Scientist: The target is a bacterial acylphosphatase: MNTVHQHIIVIGLVQGVGFRYFAVMQARRLGIAGWVRNRRDGSVEVDAQGDDEAVDAFVSALRQGPRWAEVQQVKVTDLAVDDGILYGFSVRAD

The starting minibinder is: PTAFERRLDAAIAGMTEEQAEEYIFEEFSAAVLAELLRRKDAAGLTYQEVDEVFDDIIDEQSPAFIQRVLARQRAARQ

A model of the two together, with the target as the first chain:
Amino acid sequence: MNTVHQHIIVIGLVQGVGFRYFAVMQARRLGIAGWVRNRRDGSVEVDAQGDDEAVDAFVSALRQGPRWAEVQQVKVTDLAVDDGILYGFSVRAD
Amino acid sequence: PTAFERRLDAAIAGMTEEQAEEYIFEEFSAAVLAELLRRKDAAGLTYQEVDEVFDDIIDEQSPAFIQRVLARQRAARQ
């Protein structure tokens, strides 16, 4: 009902721990559209659009991370809703 | 199926598919990491090489592996 679009940066020991596929699993369960990628600075970058309660749950899952991650900080920025982001969540190459 | 896969089948028998998917992901990830660390010790790989390979293997192989195990769970319940 209430759609939100957020840019999310996950900081910590978050690469090399299966974080990208963890994000894919969570997004699929919650109906989140967008993508995830590793950044060169060691962080994980996420683009997420969906229902406001689902996006809140998704961000909460990212704060926990997969088993071997050590999430230190999650930076969230609100973006304008993007009509081009309709469904699907994938790992983006960069 | 391998002994590892048979243990997964037994462990998830009473789980919902959502619970099973998470359990399978955790166990598969642990198994992949253990194997890569054995190869690192023998082959002289750096930890950075292990990290990159691990993430790529998890991205590429988890979907098919998890679906195969979940398919067996569904079949066992019919």

All structures and effects on binding here are computed predictions, presumably reasonable but not measured.

Imagine a variant that differs from the start only by F54->H. How would its affinity compare?

Colleague: Its predicted affinity is far lower. F54, on binder helix 3, rests against the target's loop residues G16 and V17. With histidine, the binder has no reliable placement, which suggests that a smaller, more polar ring suits this spot poorly.

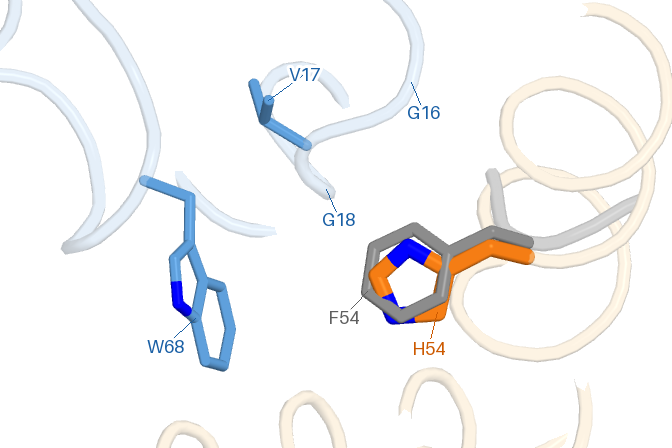
F54->H overlaid on the earlier pose, with the old side chain gray, the new one orange, and target G16, V17, G18 and W68 blue. Each close-up shows one of several predicted models, with close polar atoms joined by dashes; some don't hold up in repeat predictions, and the text doesn't count them.

Scientist: Following F25->M, how does the binder compare with the start?

Colleague: It is predicted to bind far worse. F25, on binder helix 2, sits against a hydrophobic patch of target Y21, F22, M25 and P66. Methionine yields no dependable complex, perhaps because a flexible chain cannot replace a flat ring among aromatic neighbours.

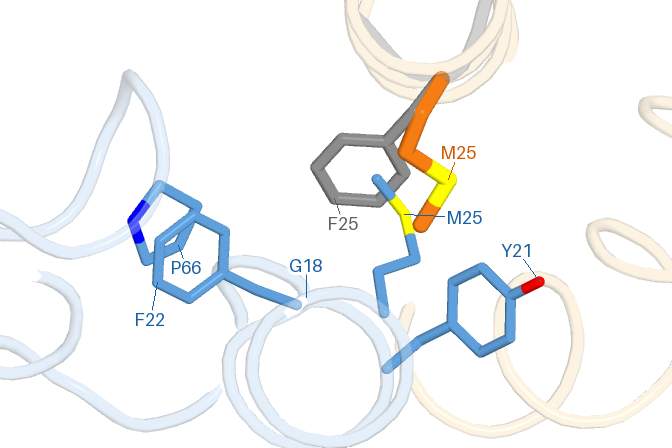
F25->M overlaid on the earlier pose, with target Y21, F22, M25 and P66.

Scientist: Suppose I claim that F54->W makes a better binder. Do you agree?

Colleague: I disagree; modelled binding is far worse. Tryptophan keeps an aromatic ring at the position facing target G16 and V17, yet the binding pose becomes uncertain. Its extra bulk may not fit beside that loop.

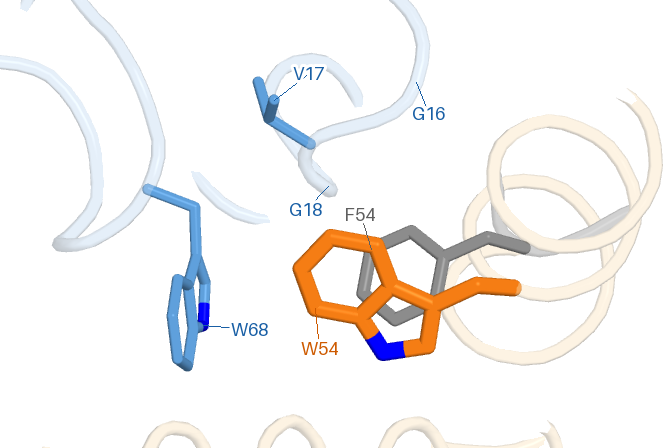
F54->W beside target G16, V17, G18 and W68.

Scientist: Is the E21->K/F25->W/D55->K variant stronger or weaker than the start?

Colleague: Much weaker in the prediction, with no settled pose. Binder E21 forms a salt bridge with target R28, and binder D55 hydrogen-bonds to the backbone of target G16, V17 and G18. The lysines reverse both charges while tryptophan enlarges the ring on the hydrophobic patch, so no single substitution can take the blame.

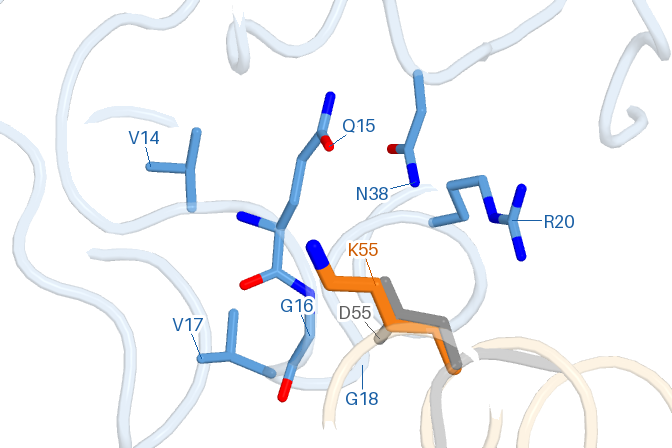
D55->K overlaid on the earlier pose, with target G16, V17, G18, R20 and N38.

Scientist: How does binding shift, if at all, with F25->V?

Colleague: Predicted binding shifts sharply downward, and the binder's placement is unclear. Valine is hydrophobic but short and branched, so it probably cannot span target Y21, F22, M25 and P66 as phenylalanine does.

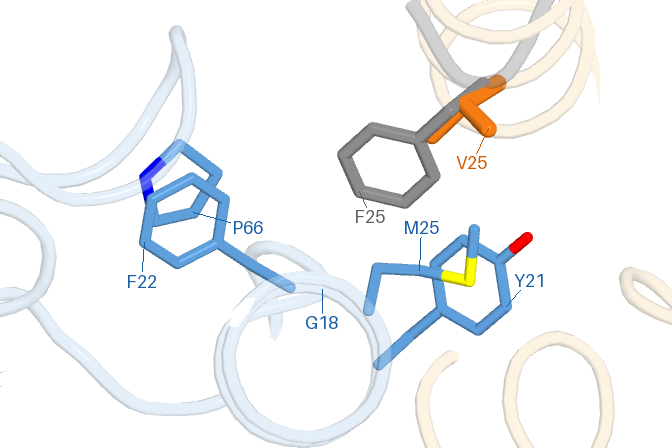
F25->V among target Y21, F22, M25 and P66.

Scientist: Picture the start with E26->Y/D59->Q/P63->M. How would its affinity compare?

Colleague: Far lower affinity is expected. In the start, binder E26 lies against target R67, binder D59 forms a salt bridge with target R20, and binder P63 touches target Y21. The variant has no trustworthy pose. Removing acids beside arginines may be costly, but that cannot be separated from replacing the proline.

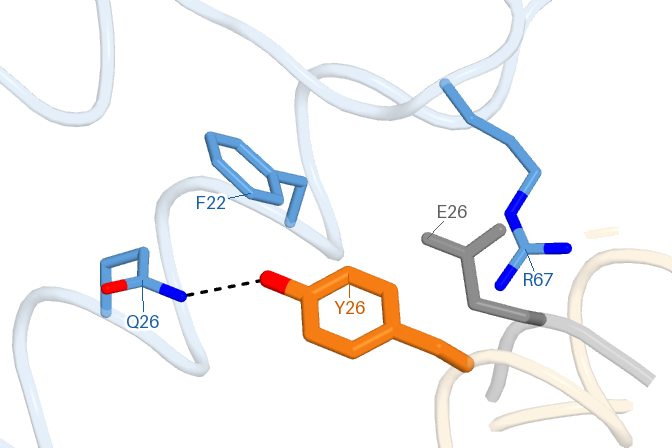
E26->Y near target F22, Q26 and R67.

Scientist: After D51->G, how does binding compare with the start?

Colleague: It is predicted to be far better, making this the best design so far. D51, on binder helix 3, presses against target G16, whereas glycine only grazes it. Elsewhere, binder E21 loses its salt bridge to target R28. These contacts don't explain the gain, though removing the aspartate might relieve crowding or the cost of burying a charge.

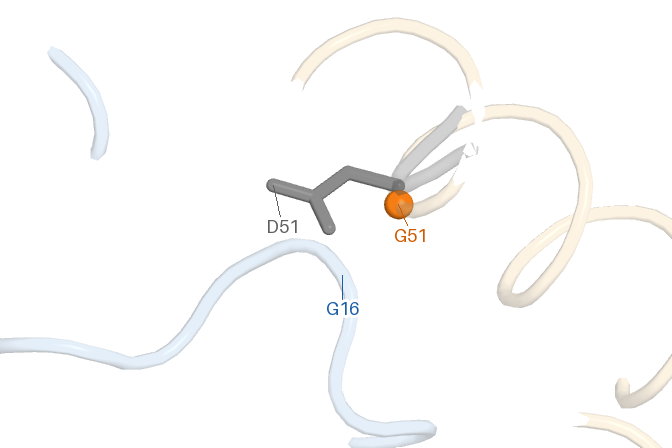
D51->G next to target G16.

Scientist: My claim is that adding D55->S improves on that design. Agree or disagree?

Colleague: Disagree; computed binding is far worse, with no clear docking arrangement. Binder D55 engages the backbone of target G16, V17 and G18, and a carboxylate is well suited to accepting hydrogen bonds from successive backbone amides. Short, neutral serine probably cannot do the same.

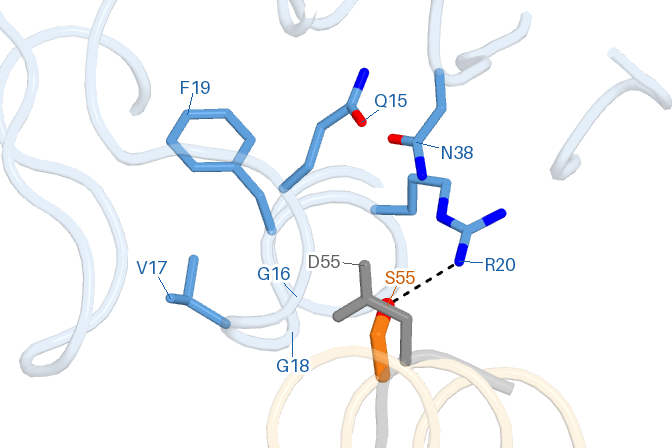
D55->S by target G16, V17, G18, R20 and N38.

Scientist: Is the S29->K variant stronger or weaker than the best design so far?

Colleague: Stronger, by prediction, and it is carried forward. S29, on binder helix 2, only brushes target W68. Lysine lies against that ring and hydrogen-bonds to the backbone of target V17 and R67, so its reach and terminal amine probably both help. Binder L33 and F54 also gain contact with target W68, and binder D55 gains a hydrogen bond to target N38. Meanwhile, binder F25 and I58 lose their packing against target P66 and Y21, respectively.

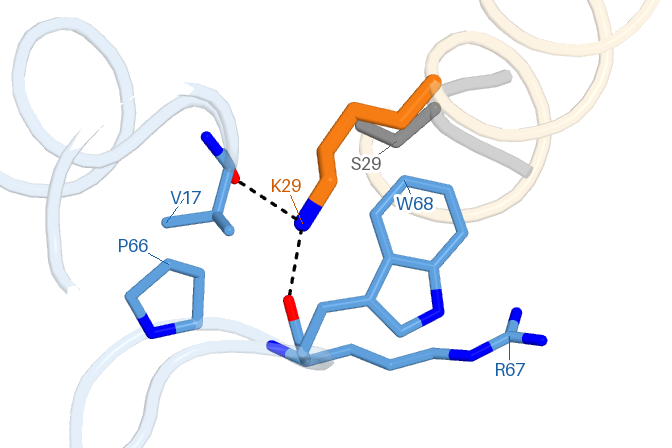
S29->K with target V17, P66, R67 and W68.

Scientist: Can you tell me whether binding shifts with E21->Q?

Colleague: It shifts far downward in the prediction. On binder helix 2, glutamate and glutamine both lie against target M25. The substitution removes a negative charge, but the contacts don't account for the drop.

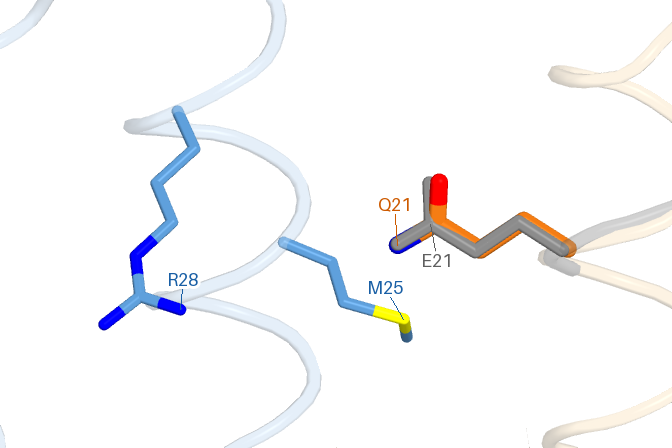
E21->Q near target M25 and R28.

Scientist: Imagine changing the best design so far only by A43->L. What happens to affinity?

Colleague: Predicted affinity is roughly unchanged, so alanine stays. Neither side chain at this position on binder helix 2 keeps in contact with the target, which fits the lack of effect.

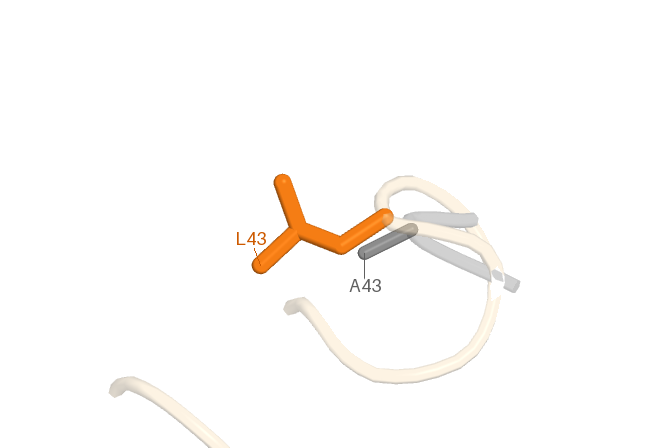
A43->L, with no target residue close enough to draw.

Scientist: Following E22->L/L33->M/F65->L, how does the binder compare?

Colleague: It is modelled to bind better and becomes the best design so far. On binder helix 2, E22 only skims target M25 and Q26, while leucine settles against target F22, a sensible hydrophobic pairing. Binder M33 touches target W68 as leucine does, and position 65 on helix 3 has no lasting target contact either way. Binder F25 regains target P66, while binder A30 loses target W68. The new leucine contact may help, but no variant isolates it.

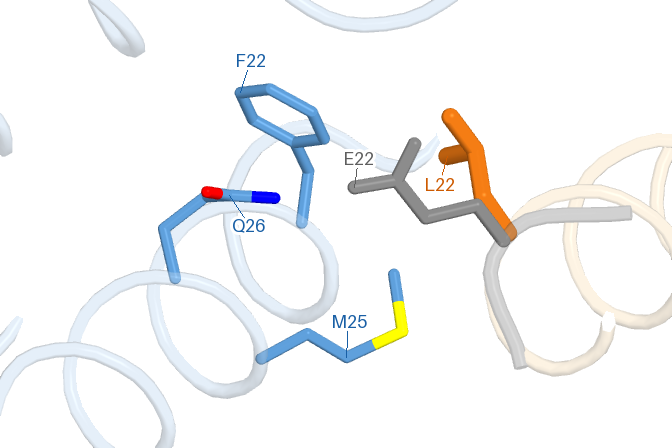
E22->L beside target F22, M25 and Q26.

Scientist: Say I claim that E21->L/D55->H/I58->L is a better binder than that. Do you agree?

Colleague: No, it is predicted to bind far worse and cannot be placed reliably. Beforehand, binder E21 touches target M25, binder I58 grazes target G18 and Y21, and binder D55 bonds to the target's loop backbone and N38. Losing that aspartate is a plausible cause, given D55->S, although the other substitutions may contribute.

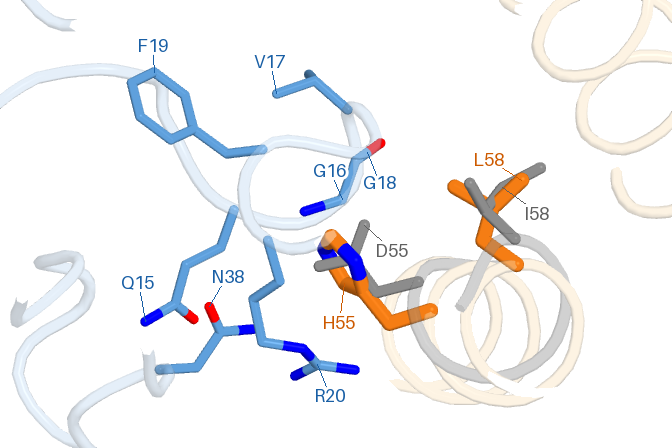
D55->H/I58->L overlaid on the earlier pose, with target G16, V17, G18 and N38.

Scientist: Is E26->K/D55->T/S62->T stronger or weaker than the best design so far?

Colleague: Much weaker, as computed, with no convincing complex. Binder E26 hydrogen-bonds to the backbone of target R67, and lysine would bring a like charge near that arginine. The threonines remove the binder's loop-binding carboxylate at 55 and add bulk at 62, beside target Y21. Any of these could hurt.

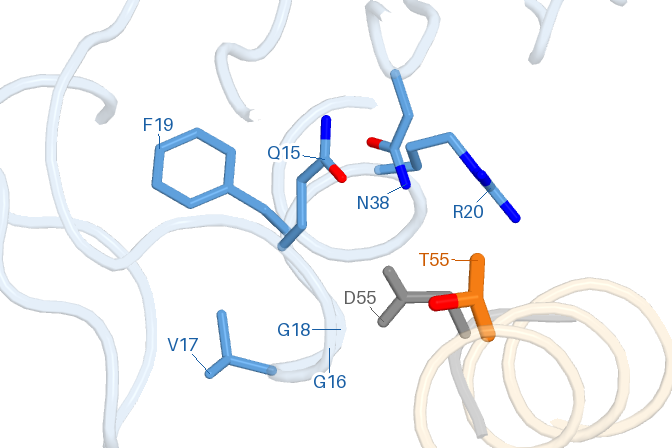
D55->T overlaid on the earlier pose, with target G16, V17, G18 and N38.

Scientist: Which way, if any, does binding shift with F25->W alone?

Colleague: Downward, according to the prediction. Tryptophan touches the same target residues as phenylalanine: G18, Y21, F22, M25 and P66. Binder E26 gains a salt bridge to target R67, and binder I58 meets target Y21. However, binder E18 loses its packing and salt bridge with target R29, and binder L22 leaves target F22. The larger ring seems to fit at its neighbours' expense.

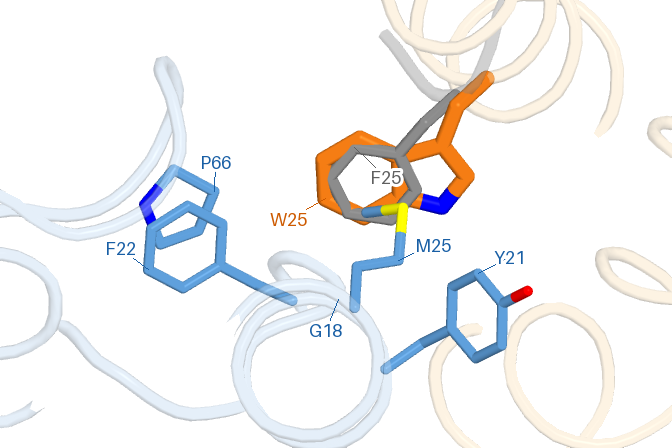
F25->W among target G18, Y21, F22, M25 and P66.

Scientist: Imagine F25->R instead. How would affinity compare with the best design so far?

Colleague: It is expected to be far lower, and the pose is no longer well defined. Arginine would put a charge where phenylalanine covers the target's hydrophobic patch, which is probably unfavorable.

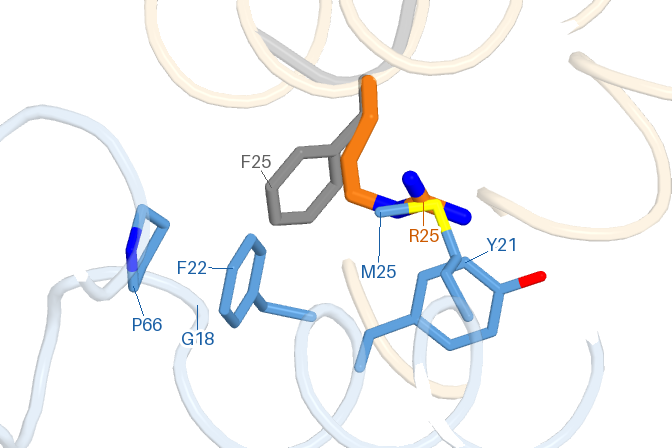
F25->R overlaid on the earlier pose, with target Y21, F22, M25 and P66.

Scientist: After E21->A, how does the binder compare?

Colleague: It is predicted to bind comparably, and glutamate is kept. Binder E21 leans on target M25, which alanine hardly reaches. Neither that contact nor the charge appears essential here, so charge loss alone is a poor explanation for E21->Q in the earlier design.

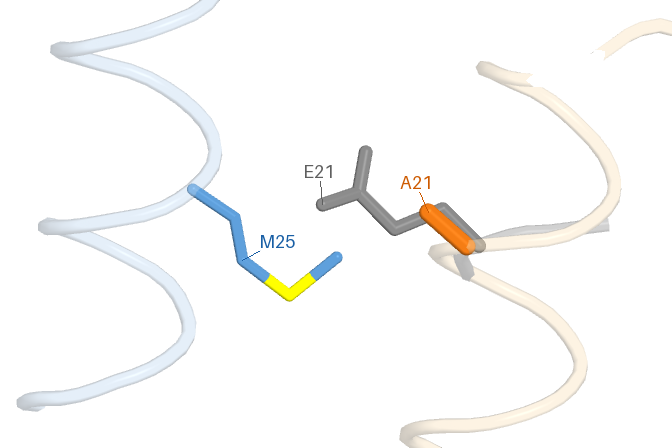
E21->A next to target M25.

Scientist: Consider the claim that S62->D gives a better binder. Agree or disagree?

Colleague: Disagree; predicted binding is far worse, with the binder's position left uncertain. S62, on binder helix 3, sits against target Y21. A larger, charged side chain may be hard to accommodate so near that ring.

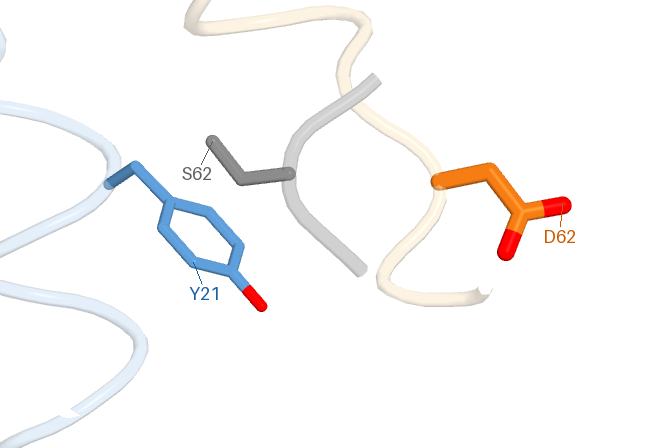
S62->D overlaid on the earlier pose, with target Y21.

Scientist: Which design is best overall?

Colleague: The one carrying E22->L/S29->K/L33->M/D51->G/F65->L, which has a confidently modelled interface and is predicted to bind far better than the start.

Its sequence is: PTAFERRLDAAIAGMTEEQAELYIFEEFKAAVMAELLRRKDAAGLTYQEVGEVFDDIIDEQSPALIQRVLARQRAARQ

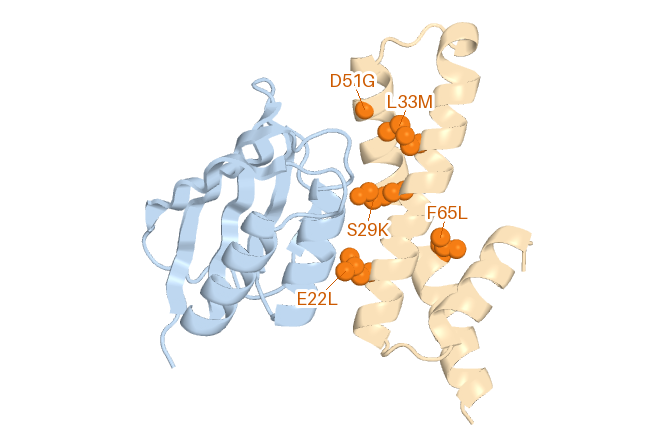
The final complex, with the target pale blue, the binder pale orange, and side chains that differ from the start as orange spheres.

Scientist: What does this target want from a binder?

Colleague: The predictions favor phenylalanine at binder position 25, against the target's Y21, F22, M25 and P66 patch, and at 54, against target G16, V17 and W68. They favor aspartate at binder 55 for the target's G16 to G18 backbone, glycine nearby at binder 51, and lysine at binder 29 to reach along target W68 to backbone carbonyls.

Around that core, the binder's acidic D56 and D59 pair with target R20, its E18 with target R29, and its E26 with the backbone of target R67. Binder S62 and P63 meet target Y21. The binder's hydrophobic L22 and M33 cover target F22 and W68, though they are favored only as a group with L65.

The predictions argue against smaller, larger or more polar replacements for either interface phenylalanine, against losing the carboxylate at binder 55, and against aspartate at 62. They also disfavor glutamine at binder 21, for unclear reasons, even though alanine is tolerated there.